The target is a DUF6888 domain-containing protein from Nostocales.

Target sequence: MQQQPNHRQLREFVSMSQWLTSSSFPLHLIRMDERTRDVFILAGDILEITIREDGQVYYDQTLHSDTSKAELRDYVLKHREDNEAFYKFSDRVRATAKPIDGDEFFQILASASKYQ

Starting binder sequence: MSKLSEEDKEILKGIINIHDLMKKKGFDISESYFIMLEIAEAIVERDGSEDAIKLYNELKEAEDDPEKVVEIFKKYAN

Predicted structure:
Amino acid sequence: MQQQPNHRQLREFVSMSQWLTSSSFPLHLIRMDERTRDVFILAGDILEITIREDGQVYYDQTLHSDTSKAELRDYVLKHREDNEAFYKFSDRVRATAKPIDGDEFFQILASASKYQ
Amino acid sequence: MSKLSEEDKEILKGIINIHDLMKKKGFDISESYFIMLEIAEAIVERDGSEDAIKLYNELKEAEDDPEKVVEIFKKYAN
């Protein structure tokens, strides 16, 4: 179907998913963007996690005040076979996503939990 | 090669742990099931071993049952 993540990306996925799940963030979507080779995760109500091909992890948030992004996020979750919608959302996240270092992840989850 | 790499076995073990955590949290595992299948298919395509092919075929027969998927993962993680 699409190219698979490399082993570094899979290891980061497992680590991030364990953290997200243990912090009560359900995983709603995981898929690869074949164009960029990003592993893309939608978690909880507002959180987007991207694991790039080199293993670096990025995050973004879909605040409810950003109506157009929130509507696109909801559409992507409900229409998982619509690749063009996913690519539009993935591009939007990639444009604003910020890198995560290990010390920041707990603070990112704490901030995002306010919107659960 | 006949066996999954040690790296892929660790990924399977991690997915098993995520499944157990989801159950403890009371999350709807039917949504998580599709996520686990996508990752399992990525592992199968990446690894290419005889066991990866067997794992893939068993997953296709699992009928979208997350408990069957987890048992298959346990079989191939060892």

All structures and changes in binding described here are computational predictions, and none has been checked by experiment.

## Variant 1

R46Q+D64G is a better predicted binder than the starting design. In binder helix 2, Arg46 only rests against target His7, whereas Gln46 keeps that contact and adds hydrogen bonds to His7 and to the backbone of target Pro5 and His7. The amide probably explains the gain, since binder loop position 64 has no lasting contact either way, but the replacements are not tested separately. Both enter the parent sequence.

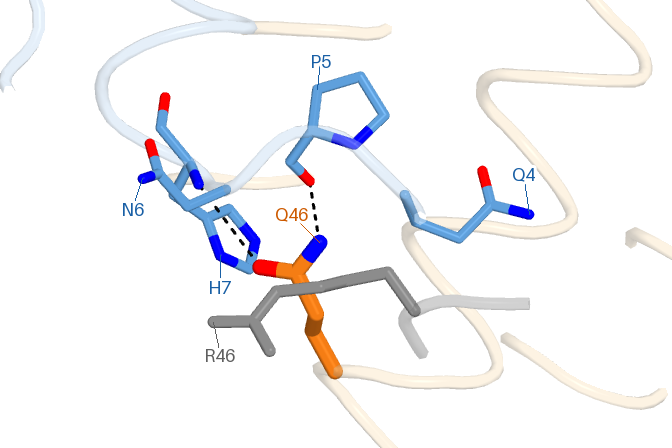
R46Q beside target Gln4, Pro5, Asn6 and His7, with the old side chain in gray, the new one in orange and target residues in blue. Here and below, any dashes link polar atoms that lie close in one sampled model; the text goes by what most predictions agree on, which may be fewer bonds.

## Variant 2

Computed binding goes down with E7Y+E45L. Glu7, in binder helix 1, touches target His7 and forms a salt bridge with target Arg11; the uncharged tyrosine merely lies against Arg11. In helix 2, Leu45 gives up the faint contacts of Glu45 with the target's N-terminus. The lost charge pair is a plausible cause, and the parent sequence is kept.

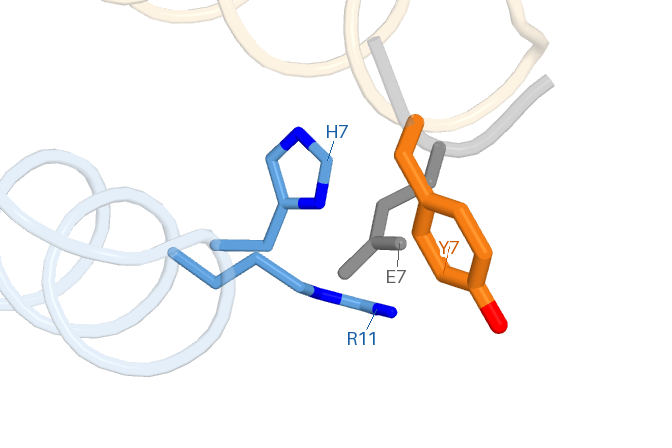
E7Y with target His7 and Arg11.

## Variant 3

I11M+G14T underperforms badly in silico and is discarded. In helix 1 of the parent sequence, Ile11 meets target Leu10, and the Gly14 backbone hydrogen-bonds to target Gln18. The variant cannot be placed reliably on the target, so its contacts are unknown. A longer side chain at 11 or a branched one at 14 may hinder close approach.

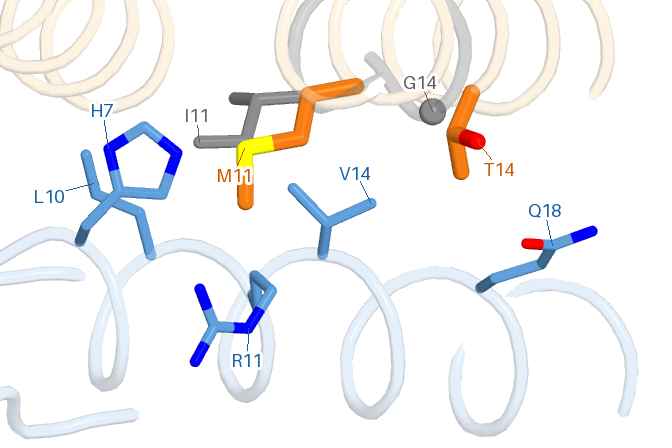
I11M+G14T near target Leu10, Val14 and Gln18.

## Variant 4

K25E+Q46H is expected to be a much weaker binder and is not retained. Lys25, in binder helix 1, hydrogen-bonds to target Ser24 and the backbone of target Ser22. Glu25 keeps only the Ser24 bond, consistent with a carboxylate being unable to donate to a backbone carbonyl. Binder His46 still bonds to the target Pro5 backbone and touches Asn6, but loses the hold of Gln46 on target His7. Either loss could matter.

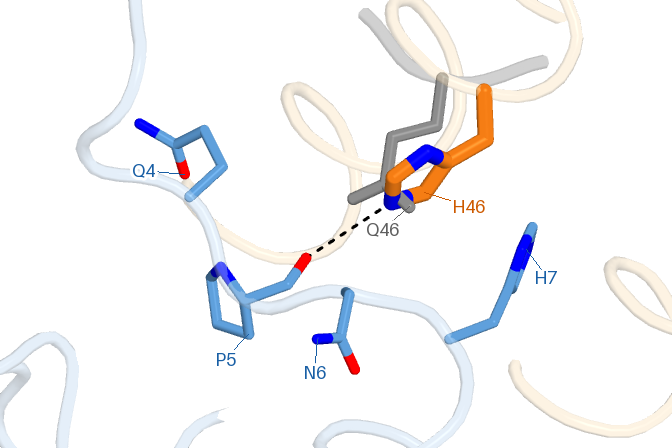
Q46H alongside target Pro5, Asn6 and His7.

## Variant 5

M22D+Q46F is predicted to diminish binding sharply, and the parent sequence stands. No dependable model of the complex emerges, so any explanation rests on the old contacts. Aspartate would put a charge where Met22, in binder helix 1, meets the nonpolar target Leu27. Phenylalanine cannot supply the side-chain hydrogen bonds that binder Gln46 makes to target Pro5 and His7.

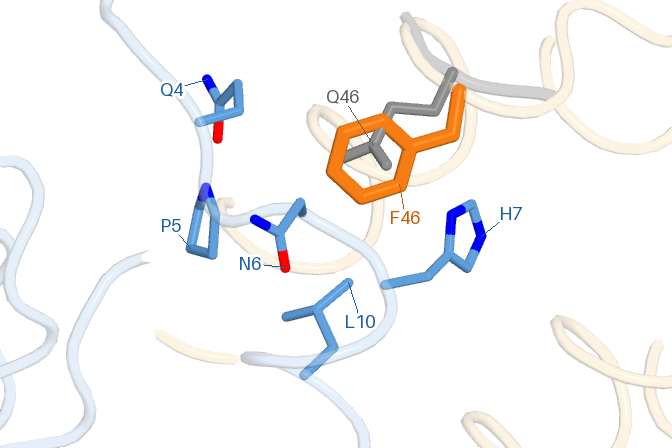
Q46F, superimposed on the pose of the parent sequence, near target Pro5, His7 and Leu10.

## Variant 6

I11V+N17H is a poorer predicted binder and is set aside. The shorter Val11 only grazes target Leu10, against which Ile11 sits, and binder Ile15 loses contact with target Val14. Further along helix 1, His17 engages target Gln18 more fully than Asn17 does, but apparently not enough to offset the looser hydrophobic fit.

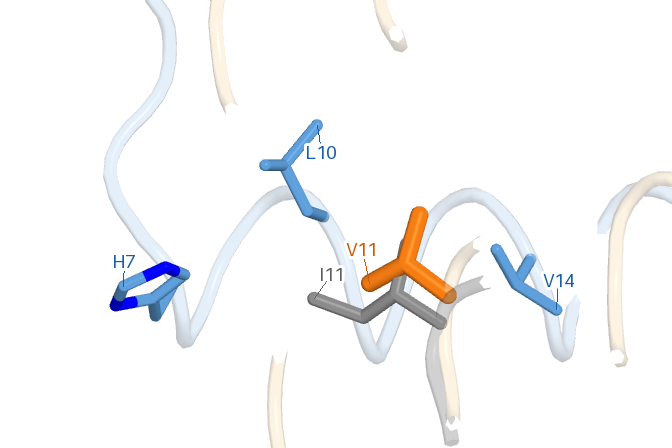
I11V with target His7, Leu10 and Val14.

## Variant 7

With L21I+A42K, computed binding goes down steeply, and neither replacement is kept. Both binder positions retain their partners: target Thr21 for position 21 in helix 1, and target Gln4 for position 42 in helix 2. The losses lie elsewhere, including binder Ile15 against target Phe13 and binder Phe27 against target Thr21. The long, charged lysine or the altered branching of isoleucine may shift how the helices sit.

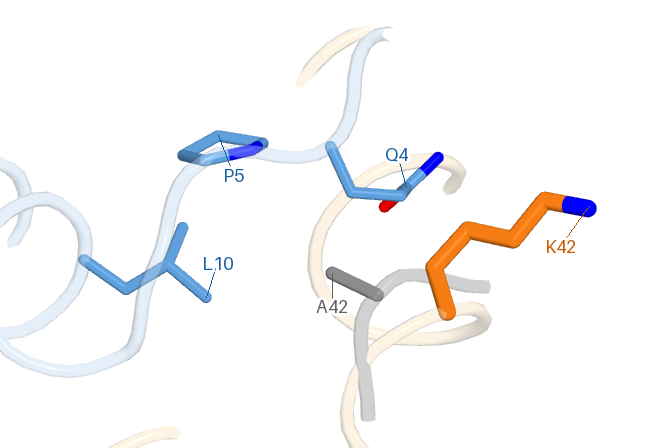
A42K near target Gln4, Pro5 and Leu10.

## Variant 8

G14Y+N17Y is a far poorer predicted binder, leaving the parent sequence in place. Both helix 1 positions lie near target Gln18, which Gly14 bonds through its backbone and Asn17 only brushes. The variant has no trustworthy bound arrangement. Together with variant 3, this suggests little room at binder position 14, although glycine is never replaced alone.

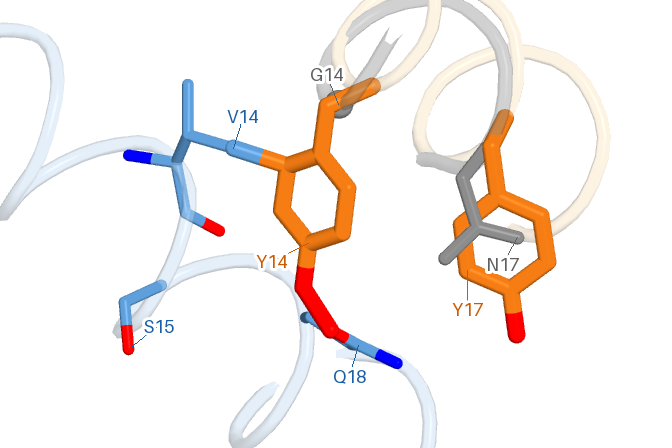
G14Y+N17Y with target Val14, Ser15 and Gln18.

## Variant 9

I18Y+L21M underperforms by a wide margin in silico and is dropped. Ile18, in binder helix 1, nestles against target Val14, Ser17 and Gln18. Tyr18 keeps only Ser17 and reaches target Leu27, which binder Met22 no longer touches. Binder Met21 spreads from target Thr21 to Gln18 and Ser22, yet does not rescue the variant. The aromatic ring is probably too large for this site.

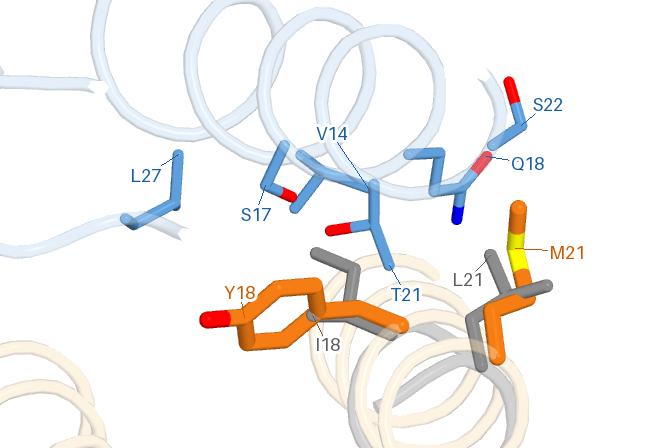
I18Y+L21M among target Ser17, Gln18, Thr21, Ser22 and Leu27.

## Variant 10

I11T+E45Q is expected to be a weaker binder and is not adopted. Binder Gln45 sits more closely against target Gln4 than Glu45 does, but the smaller, polar Thr11 loses target Leu10 and scarcely reaches Val14. As in variant 6, shortening binder Ile11 is the likely cost.

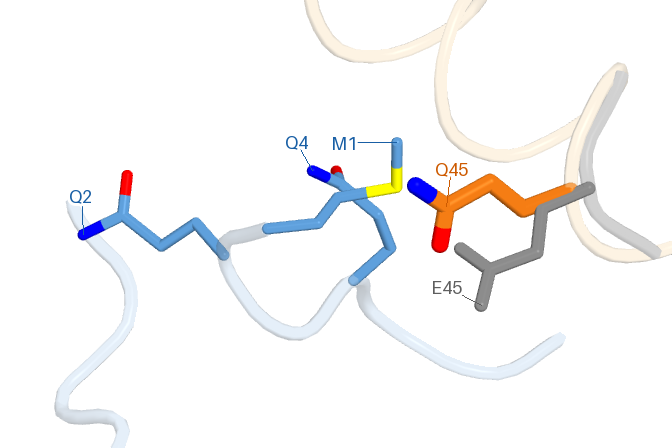
E45Q beside target Met1, Gln2 and Gln4.

## Variant 11

A42F+Q46Y is predicted to diminish binding, so the parent sequence is unchanged. Binder Phe42 contacts target Pro5 and Leu10, where Ala42 meets Gln4. Binder Tyr46 lies along target Asn6 and His7 without the hydrogen bonds of Gln46. Added aromatic surface seems a poor substitute for those bonds.

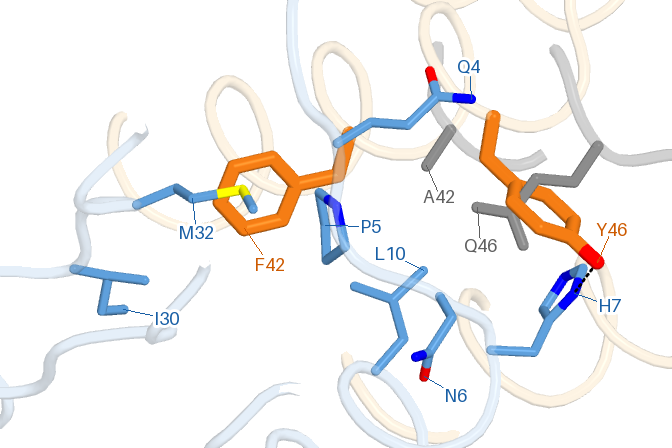
A42F+Q46Y with target Gln4, Pro5, Asn6, His7 and Leu10.

## Variant 12

Computed binding goes up greatly with M22Q+E38M. Binder Met22 touches only target Leu27. Gln22 also meets target Thr21 and Pro26, and hydrogen-bonds to Thr21 and the backbone of Phe25 and Leu27, its amide suiting the exposed peptide groups of this target loop. In helix 2, Glu38 hardly reaches target Gln4, whereas Met38 settles against the nonpolar Pro5 and Ile30.

Binder Glu31 also gains contacts with target His28 and Leu29 and a bond to the Ile30 backbone. These gains appear to outweigh the loss of some hydrogen bonding by binder Gly14 and Lys25. The contributions of the replacements cannot be separated, and both join the parent sequence.

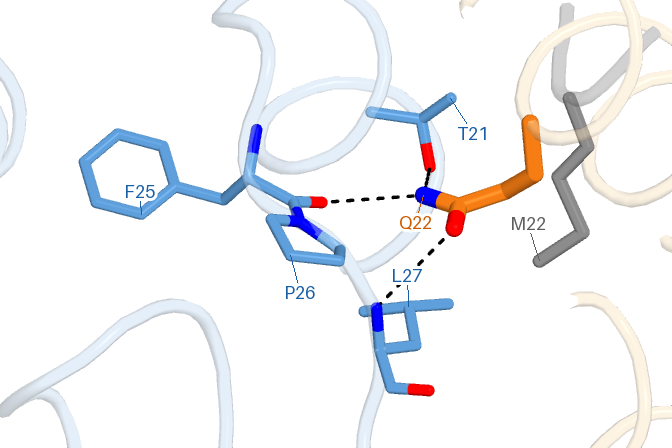
M22Q with target Thr21, Phe25, Pro26 and Leu27.

## Variant 13

Against the new parent sequence, A42F+Q46E is a much poorer predicted binder and is rejected. Binder Ala42 now rests on target Pro5 and Leu10, and Phe42 exchanges Leu10 for Gln4. Glu46, lacking the amide donor of glutamine, loses the bonds to target Pro5 and His7. The hydrogen bonds of the distant binder Gln22 also disappear, suggesting a disturbance across the interface.

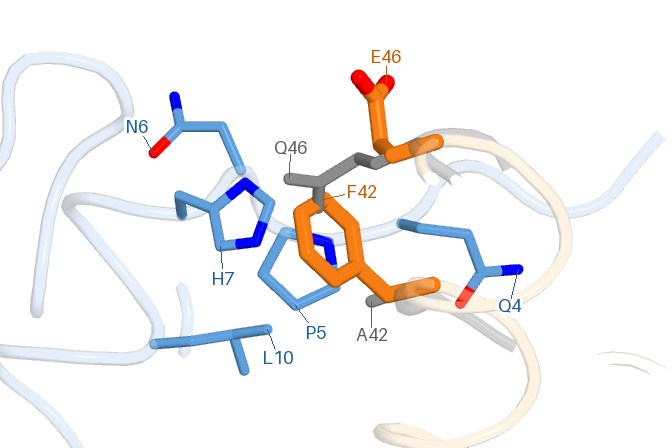
A42F+Q46E near target Gln4, Pro5, His7 and Leu10.

## Variant 14

E31Q+F34L, in binder helix 2, underperforms in silico and is not carried forward. Glu31 lies along the target strand from His28 to Ile30, bonds to the Ile30 backbone and pairs with target Arg80. The neutral Gln31 bonds only to the His28 backbone. Leu34 loses the contact of Phe34 with Arg80, and binder Gln22 again loses its hydrogen bonds. The target arginine seems to favor acidic and aromatic neighbors.

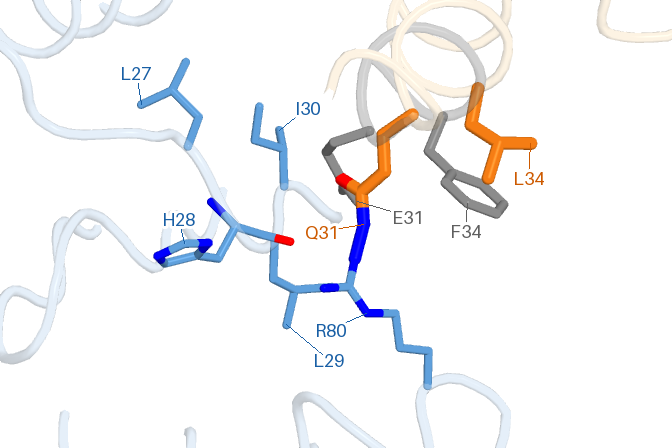
E31Q+F34L beside target His28, Leu29, Ile30 and Arg80.

## Variant 15

A weaker binder is expected from I18Q+E45N, and the parent sequence is retained. Binder Gln18 hydrogen-bonds to target Thr21 and the target Gln18 backbone but gives up target Val14, while binder Asn45 bonds to target Gln4, which Glu45 rests against. Binder Gln22, however, loses its bonds to Thr21 and the target loop. The binder glutamines may compete for Thr21, so that new bonds cost established ones.

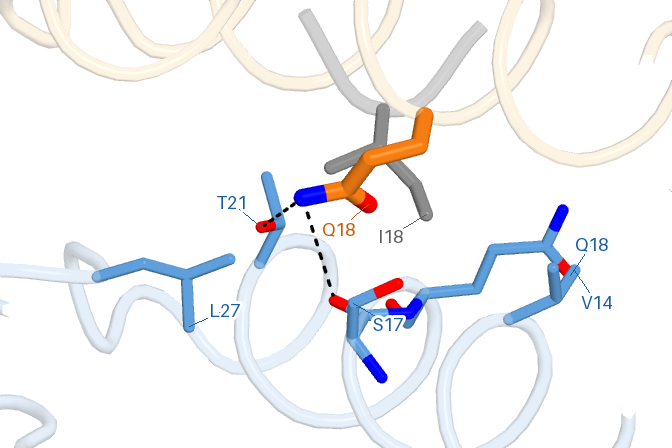
I18Q with target Val14, Ser17, Gln18 and Thr21.

## Variant 16

Computed binding goes down for I18Q+E45W, which is also discarded. Binder Trp45 only skims target Gln2 and Gln4. Binder Gln18 again bonds to target Thr21, while binder Leu21 loses contact with that residue and binder Gln22 loses its bonds to it and to target Phe25. The recurrence points toward Gln18, although both variants also remove Glu45.

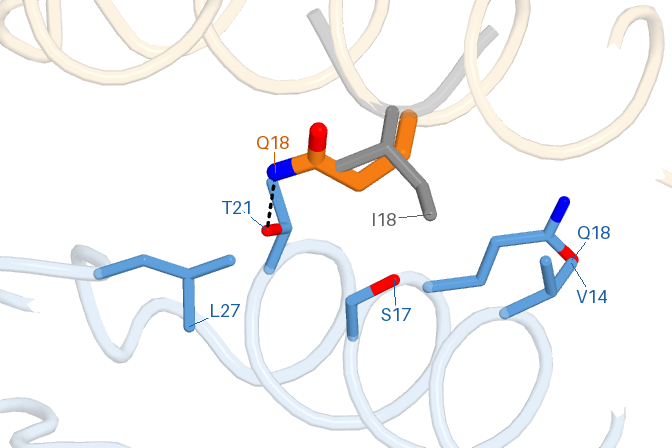
I18Q near target Ser17, Gln18, Thr21 and Leu27.

## Variant 17

I18V+E63K outperforms the parent sequence in silico, and both replacements are kept. Binder Val18 loses target Val14 but stays against Ser17 and Gln18. Binder Leu21 now reaches target Ser22, and binder Lys25 bonds to the backbone of target Thr21 and Ser22, so the smaller side chain may let helix 1 settle closer. Binder loop position 63 has no persistent contact before or after, though an effect of its charge reversal cannot be excluded.

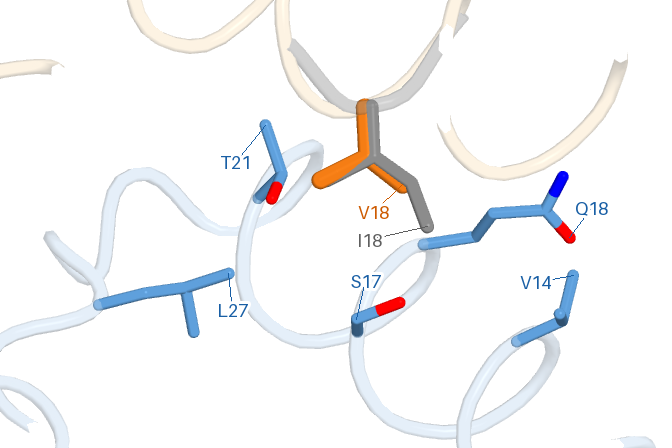
I18V with target Val14, Ser17, Gln18 and Thr21.

## Final design

Variant 17 is the best design overall. It carries I18V+M22Q+E38M+R46Q+E63K+D64G and is a far better predicted binder than the starting design, with a confidently modelled interface.

Final binder sequence: MSKLSEEDKEILKGIINVHDLQKKKGFDISESYFIMLMIAEAIVEQDGSEDAIKLYNELKEAKGDPEKVVEIFKKYAN

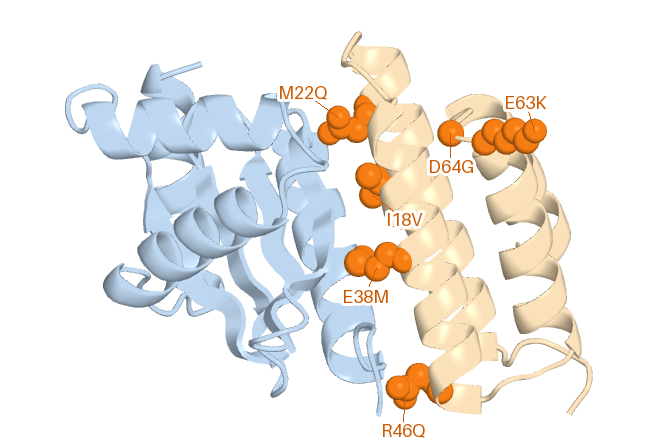
The final complex, with the target in pale blue, the binder in pale orange and side chains that differ from the start as orange spheres.

## What the predictions favor

The predictions favor a nonpolar center bordered by side chains that hydrogen-bond to the target's loops, although paired replacements make each positional preference an inference. In the center, binder Ile11, Ile15, Ile35, Met38, Ile39 and Ala42 cover target Pro5, Leu10, Phe13, Val14 and Ile30. Isoleucine is preferred at binder position 11, with small residues at 14, 18 and 42: glycine, valine and alanine, respectively.

At the borders, the favored residues are glutamine at binder position 22, for target Thr21 and the Phe25 and Leu27 backbone, and glutamine at 46, for target His7 and the N-terminal segment. Binder Lys25 donates hydrogen bonds around target Ser22, and Glu45 lies along target Gln2 to Gln4. The target arginines suit acidic partners: binder Glu7 for Arg11, and binder Glu31, accompanied by Phe34, for Arg80.

The predictions argue against bulky residues at binder positions 14, 18 and 42, a shorter side chain at 11, glutamine at 18, acidic residues at 22, 25 and 46, aromatic rings at 46, and loss of either salt bridge. A new contact appears worthwhile only when it does not cost more important ones elsewhere.